Designing a minibinder against a nuclear transport factor 2 family protein

The surface covered by the binder centred on an exposed helix of the target, where small and hydrophobic side chains lay among charged ones, and spread onto a leucine-bearing loop and a short helix near the C terminus. The target was a nuclear transport factor 2 family protein from Pseudomonadota, and the binder had 93 residues. Nothing here was measured in an experiment: structures and effects on binding alike were computational predictions.

Target sequence: MNQANKDTAKKFLDALGASEIETVKGLIADDIVAVCTGTSLLSGTRGHAEIVGAGDIFKKITKSGLRFEILSMTAEDDRVSVEAQGHAELVSGARYDNQYHFLFFIRDGRVFKMKEYIDTKLADAVLAPLFASAAA

Starting binder: SNEIEIELDPSEAAFLGYIFKTAVRKYPDPNAEKLLEQFKKAEKEDKTLTLKIDIKKRIITATIDGKEKIYKYKKGKKAMEFLVEILKEANGV

At the start, the binder's first helix lay along the target's helix, with binder F15 against target E50, G53, A54, I57 and F58. The binder's third helix met target L41, I61, L130 and F131, among others. A script chose the substitutions, and each variant was built on the running best and compared with it.

The first variant combined S11→T, in the binder's first helix, with A90→Q, in its third. The serine had rested on target V52, and the alanine on target K60. Together the substitutions were expected to reduce affinity, and the starting design remained the running best. Both larger side chains kept the same partners, so the contacts offered no explanation, and neither substitution could be singled out.

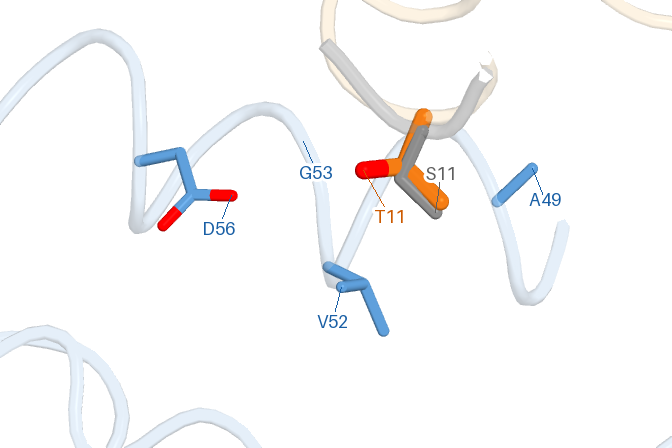
Binder S11→T near target A49, V52, G53 and D56, with the old side chain gray, the new one orange and target residues blue, as in all the close-ups. Only one of the repeated predictions is pictured each time, with dashes for its possible hydrogen bonds; the text counts only contacts that most of the models share.

Next came F82→L in the third helix, where the phenylalanine had packed against target L41 and F131. This was expected to enhance affinity, and the variant became the running best. Leucine kept both partners and added target A128, while binder K78 settled against target F131. A smaller, branched side chain probably fitted this hydrophobic patch more comfortably than a rigid ring did.

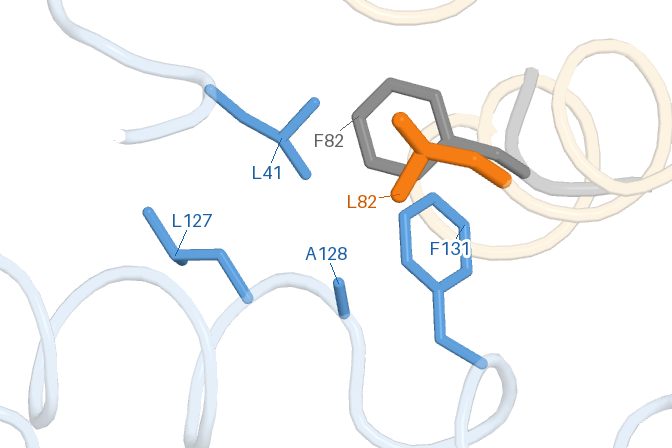
Binder F82→L with target L41, L127, A128 and F131.

E12→Q altered a first-helix glutamate with mixed surroundings. It packed on target D56 and I57 and formed a salt bridge with target K60, but its charge also sat close to the like charge of D56. The prediction was reduced affinity, so the glutamate stayed. Glutamine preserved the packing while removing both the repulsion and the salt bridge. Because the two side chains are so similar in shape, the result suggested that the attraction to K60 outweighed the cost of lying near D56.

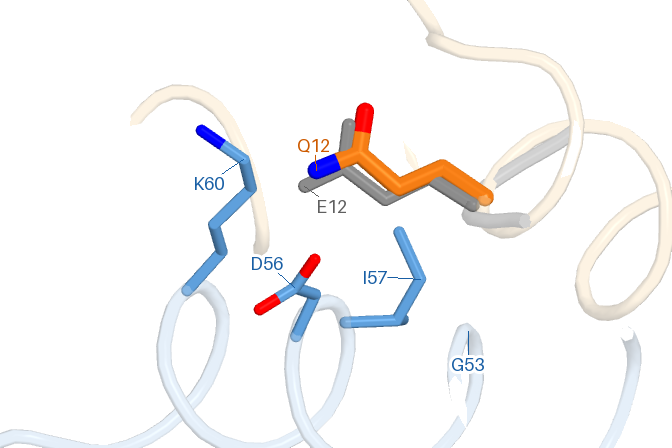
Binder E12→Q with target G53, D56, I57 and K60.

In the third helix, E89→M replaced a glutamate that lay against target I61, L90, V91 and S92, with hydrogen bonds to the backbone of V91 and S92 and to the S92 side chain. Enhanced affinity was expected, and methionine joined L82 in the running best. It packed on target I61 and V91 without any of those hydrogen bonds, and binder E85 lost its contact with target L130. A flexible nonpolar chain plausibly suited these hydrophobic neighbours better than a carboxylate, which is costly to remove from water.

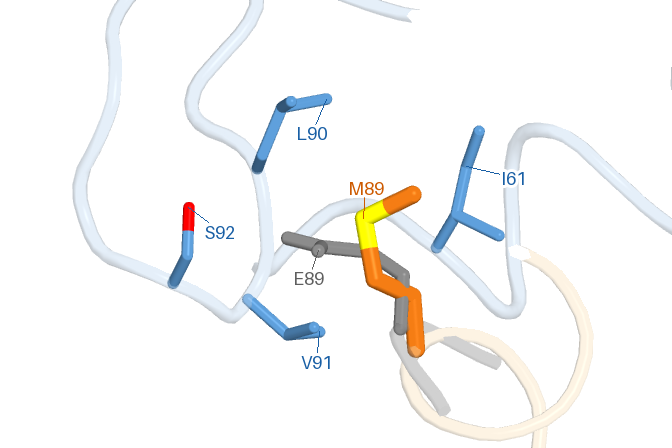
Binder E89→M with target I61, L90, V91 and S92.

E7→F put an aromatic ring on the binder's first strand, where the glutamate had only grazed target K60. Expected affinity was essentially unchanged, and the substitution was not kept. Phenylalanine made the same marginal contact, so the position seemed too peripheral for its chemistry to matter much.

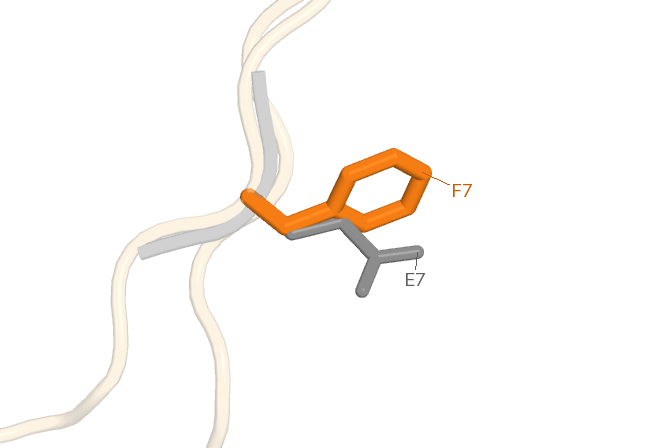
Binder E7→F, with no target residue close enough to be drawn.

The following variant paired T22→D with M89→Y. Binder T22, in the first helix, had packed on target L41, and M89 on target I61 and V91. The pair was expected to reduce affinity sharply and was discarded. Aspartate left L41 and only brushed target S40. Tyrosine moved to target L90 and P129 and hydrogen-bonded to the backbone of V126, while binder Y18 picked up target T45. Both positions had given up their hydrophobic partners, and either loss might have been responsible.

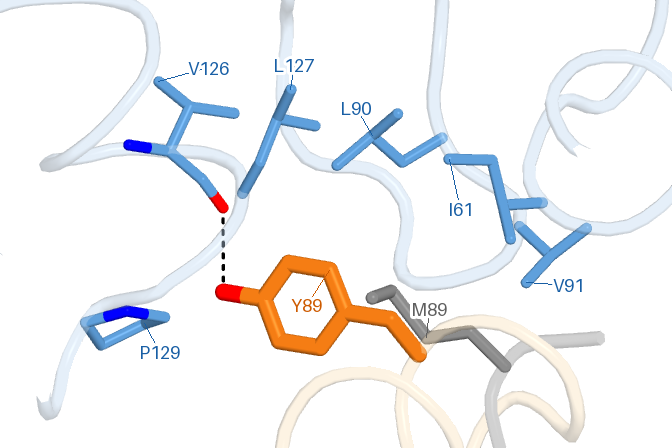
Binder M89→Y with target I61, L90, V91, V126, L127 and P129.

E7→L was then tried with Y18→D. While E7 scarcely reached target K60, the first-helix tyrosine was extensively engaged: it packed on target L42, G44, R46 and E50, and hydrogen-bonded to R46 and to the backbone of L42, S43 and G44. Expected affinity stayed about the same, and the running best stood. Leucine remained at the margin, aspartate formed a salt bridge with target R46, and binder F15 gained a contact with that arginine. These gains may have offset the loss of the tyrosine's network. A richly connected residue had turned out to be replaceable, at least in this combination.

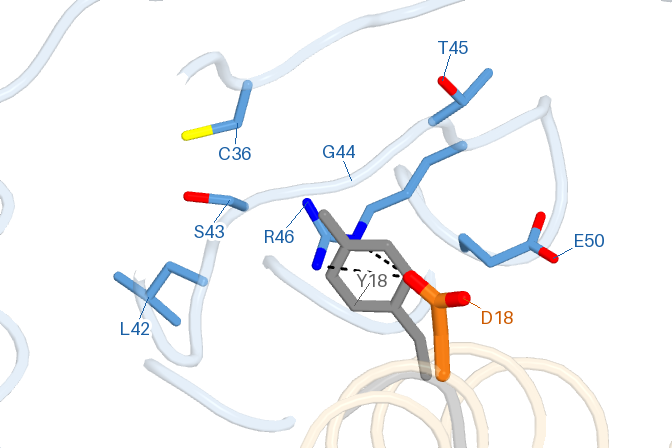
Binder Y18→D with target C36, L42, S43, G44, T45, R46 and E50.

A14→L and M89→I came together. The alanine, in the first helix, had sat against target A49 and E50, and the methionine against target I61 and V91. A large reduction in affinity was expected, and neither was retained. The modelling gave no reliable placement of the binder, so new contacts could not be read. Leucine might have been too bulky between the two helices, or isoleucine might have lacked methionine's reach, but both ideas remained conjecture.

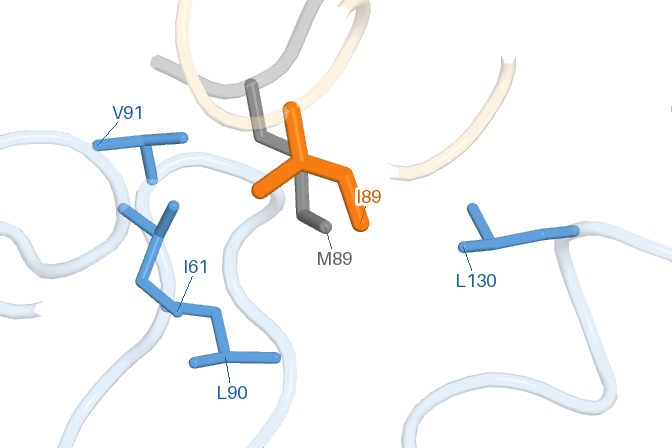
Binder M89→I with target I61, L90, V91 and L130.

S11→T returned, now alongside L82→E. The serine had touched target V52, and the leucine target L41, A128 and F131. This combination was expected to reduce affinity greatly, leaving the running best as it was. Threonine contacted target A49 as well as V52. Glutamate lay against target A128, L130 and F131 and hydrogen-bonded to the L130 backbone, but lost L41. A charge in this hydrophobic patch was a plausible cause, although threonine had also appeared in an earlier unfavourable pair and could have contributed.

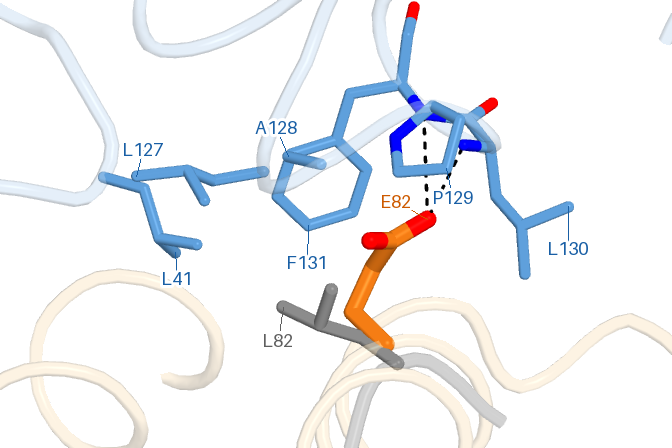
Binder L82→E with target L41, L127, A128, P129, L130 and F131.

Two conservative substitutions followed, L8→I in the first strand and I19→V in the first helix. L8 had lightly touched target I57, and I19 had packed on target L41 and L42. No appreciable change in affinity was expected, and the pair was set aside. Isoleucine found no lasting partner, valine held only L41, and binder F15 lost target E50. The interface apparently tolerated this trimming, perhaps because both positions stayed hydrophobic.

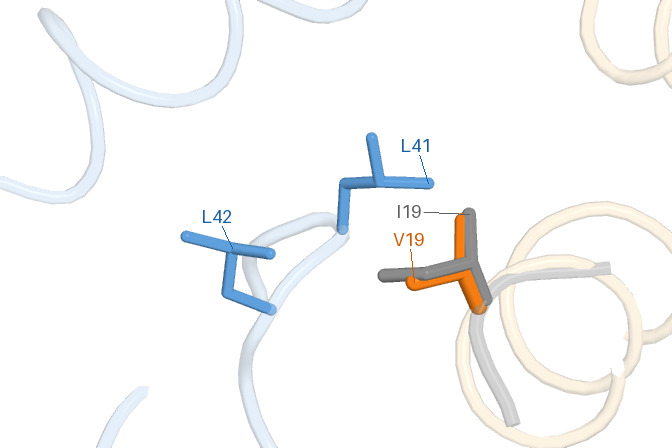
Binder I19→V with target L41 and L42.

E12→I revisited the glutamate that packed on target D56 and I57 and paired with target K60. Affinity was expected to fall steeply, so E12 was again retained. Isoleucine touched only D56, losing the I57 contact along with the salt bridge. Distant contacts shifted too: binder K26 paired with target D124, binder I19 left target L41, and binder L82 exchanged target A128 for L127. Taken with the glutamine result, this suggested that the position needed its negative charge and also benefited from a long, unbranched stem.

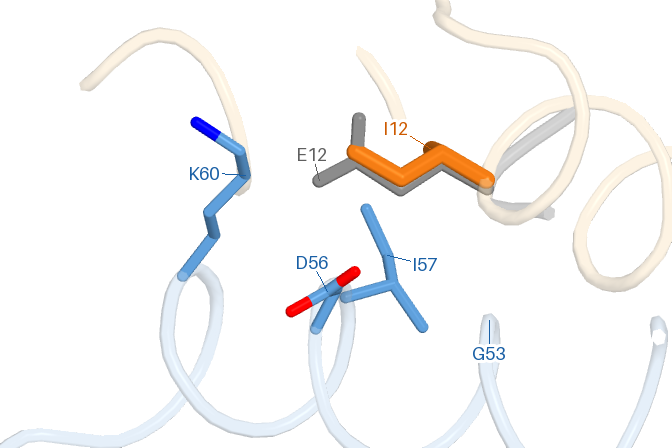
Binder E12→I with target G53, D56, I57 and K60.

Y71→F, in the binder's fourth strand, was combined with E85→N, in its third helix. Neither old residue had a persistent contact with the target in the running best. The variant was expected to enhance affinity, and both substitutions were carried forward. F71 stayed clear of the target, but N85 packed on target L130 and A134 and hydrogen-bonded to the backbone of L130 and A132. Binder I55, in a loop, now met the target's terminal A134, A135 and A136, while binder L82 lost target A128. An amide can both donate and accept hydrogen bonds, so asparagine may have helped secure the target's tail. Neither substitution was tested alone, however, and F71 might have acted through the binder's fold.

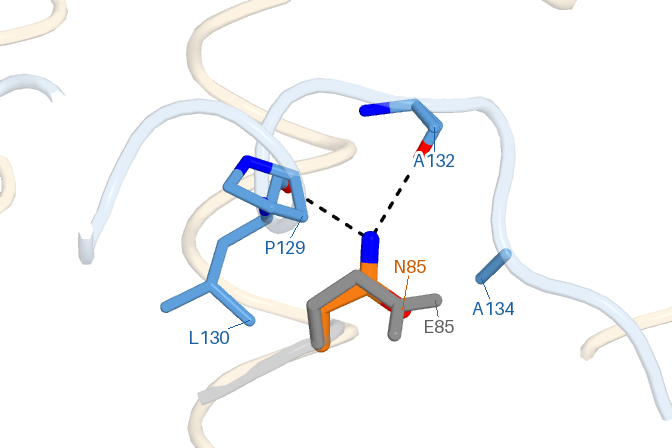
Binder E85→N with target P129, L130, A132 and A134.

S11→D placed a negative charge at the first-helix position resting on target V52. It was expected to reduce affinity and was dropped. Aspartate still touched V52, but binder I55 lost its contacts with the target's terminal alanines. The local contacts did not account for that distant change. Since every variant that replaced S11 had fared worse, a small neutral side chain may have suited this spot best.

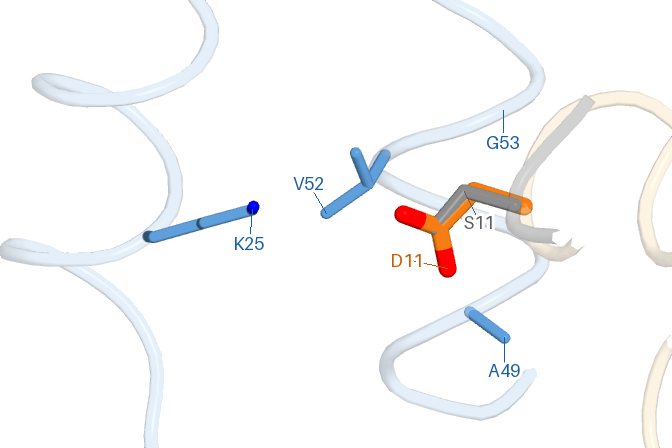
Binder S11→D with target K25, A49, V52 and G53.

I55→E changed the loop residue that packed on target A134, A135 and A136. Here the expected reduction in affinity was large, and isoleucine was kept. Glutamate made no stable contact. Binder K56 also lost target A136, and binder K75 and E81 lost their packing and hydrogen bond, respectively, with target S133. The alanine-rich tail seemed to need a hydrophobic surface to lie on, and without one its neighbouring contacts loosened as well.

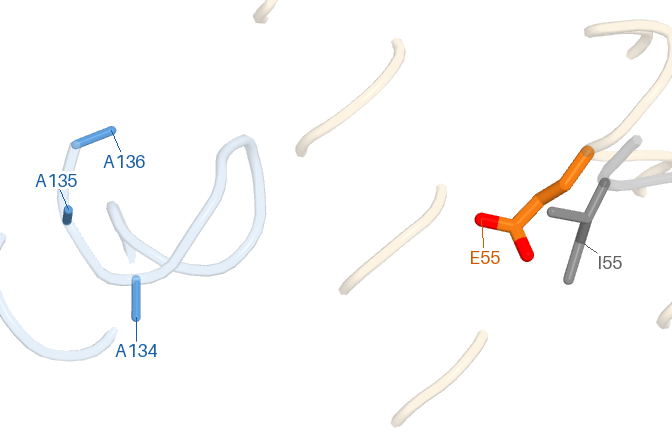
Binder I55→E with target A134, A135 and A136.

At the binder's N terminus, S1→V replaced a serine in only glancing contact with target A136. This left expected affinity about where it was, and the running best was unchanged. Valine was equally peripheral, and binder M89 lost a contact with target L90. A hydrophobic group at the end of the chain apparently had little to pack against.

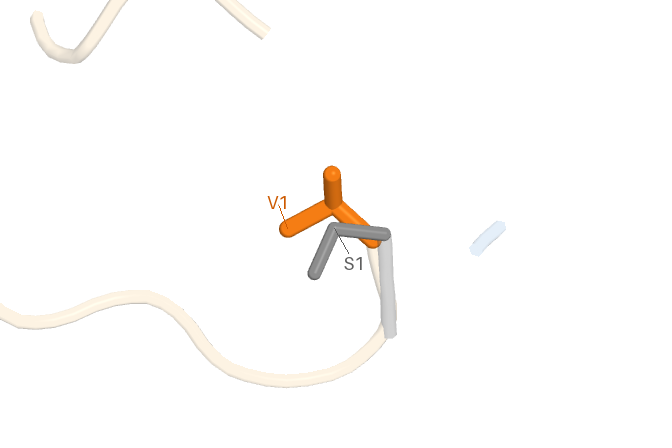
Binder S1→V, with no target residue near enough to be drawn.

L16→H was paired with E43→I. The leucine, in the first helix, had packed on target I57, and the glutamate, in the second, had sat near the like charge of target E50. The pair was expected to reduce affinity substantially and was not adopted. Histidine still touched I57, and isoleucine had no regular partner. Despite some new contacts, including one between binder I86 and target L130, binder E12, F15 and I55 lost target I57, E50 and A134, respectively. A polar ring may have disturbed the packing around I57, though the substitution at position 43 could also have been costly.

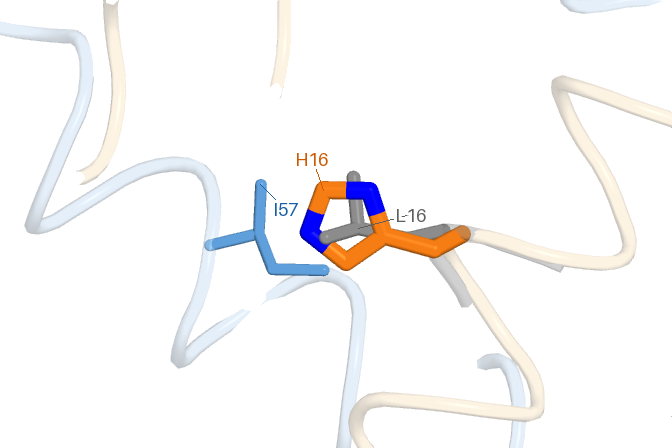
Binder L16→H with target I57.

A23→K came with E43→K. The first-helix alanine had just reached target L41 and F131, and E43 again started beside target E50. A severe reduction in affinity was expected, so both were rejected. K43 turned the repulsion into a salt bridge with E50, while K23 only skimmed L41. Binder T22, Y27 and I55 lost target L41, F131 and A134, respectively. A long, charged side chain at position 23 may have disrupted the hydrophobic patch. Yet both variants lacking E43 had fared badly, so that glutamate may have had a role its contacts did not reveal.

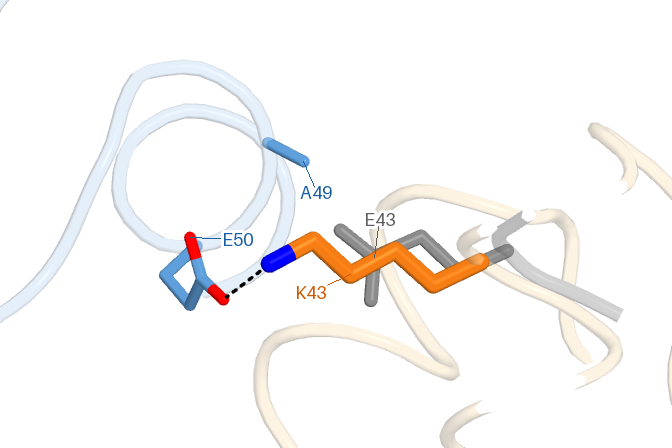
Binder E43→K with target A49 and E50.

The best design overall carried Y71→F, F82→L, E85→N and E89→M. It was expected to have much greater affinity than the starting design, and its interface was predicted with confidence.

Final binder: SNEIEIELDPSEAAFLGYIFKTAVRKYPDPNAEKLLEQFKKAEKEDKTLTLKIDIKKRIITATIDGKEKIFKYKKGKKAMELLVNILKMANGV

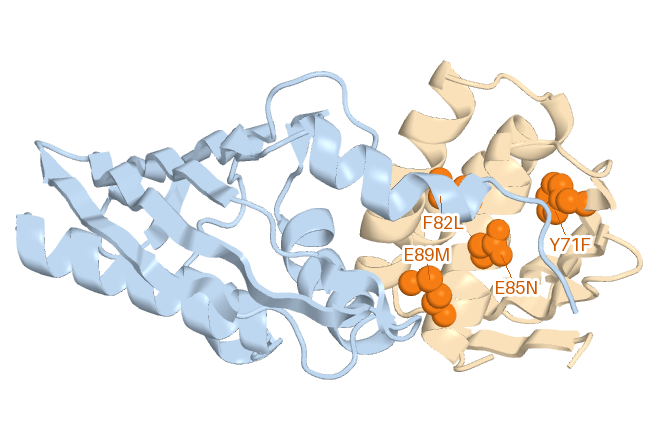
The whole final complex, with the target pale blue, the binder pale orange and the side chains that differ from the start shown as orange spheres.

Along the target's helix, the predictions favoured a glutamate at binder position 12 to pair with target K60, and a small neutral serine at 11 against target V52. Binder A14, F15 and L16 supplied the nonpolar packing there, although none was varied alone. Near target R46, position 18 accepted tyrosine or, in a paired variant, aspartate. Across the rest of the interface, the predictions favoured leucine at binder 82 against target L41 and F131, methionine at 89 against target I61 and V91, and a hydrophobic isoleucine at 55 beneath the target's terminal alanines. Asparagine at 85, which bonded to the target's backbone, was favoured together with F71.

The predictions argued against removing the charge at binder position 12 or adding one at 11 or 55. Less certainly, since the evidence came from pairs, they disfavoured charges at 22, 23 and 82, bulk at 14, histidine at 16, tyrosine or isoleucine at 89, and replacing E43. The substitutions tried at peripheral positions 1, 7 and 8 offered no predicted gain.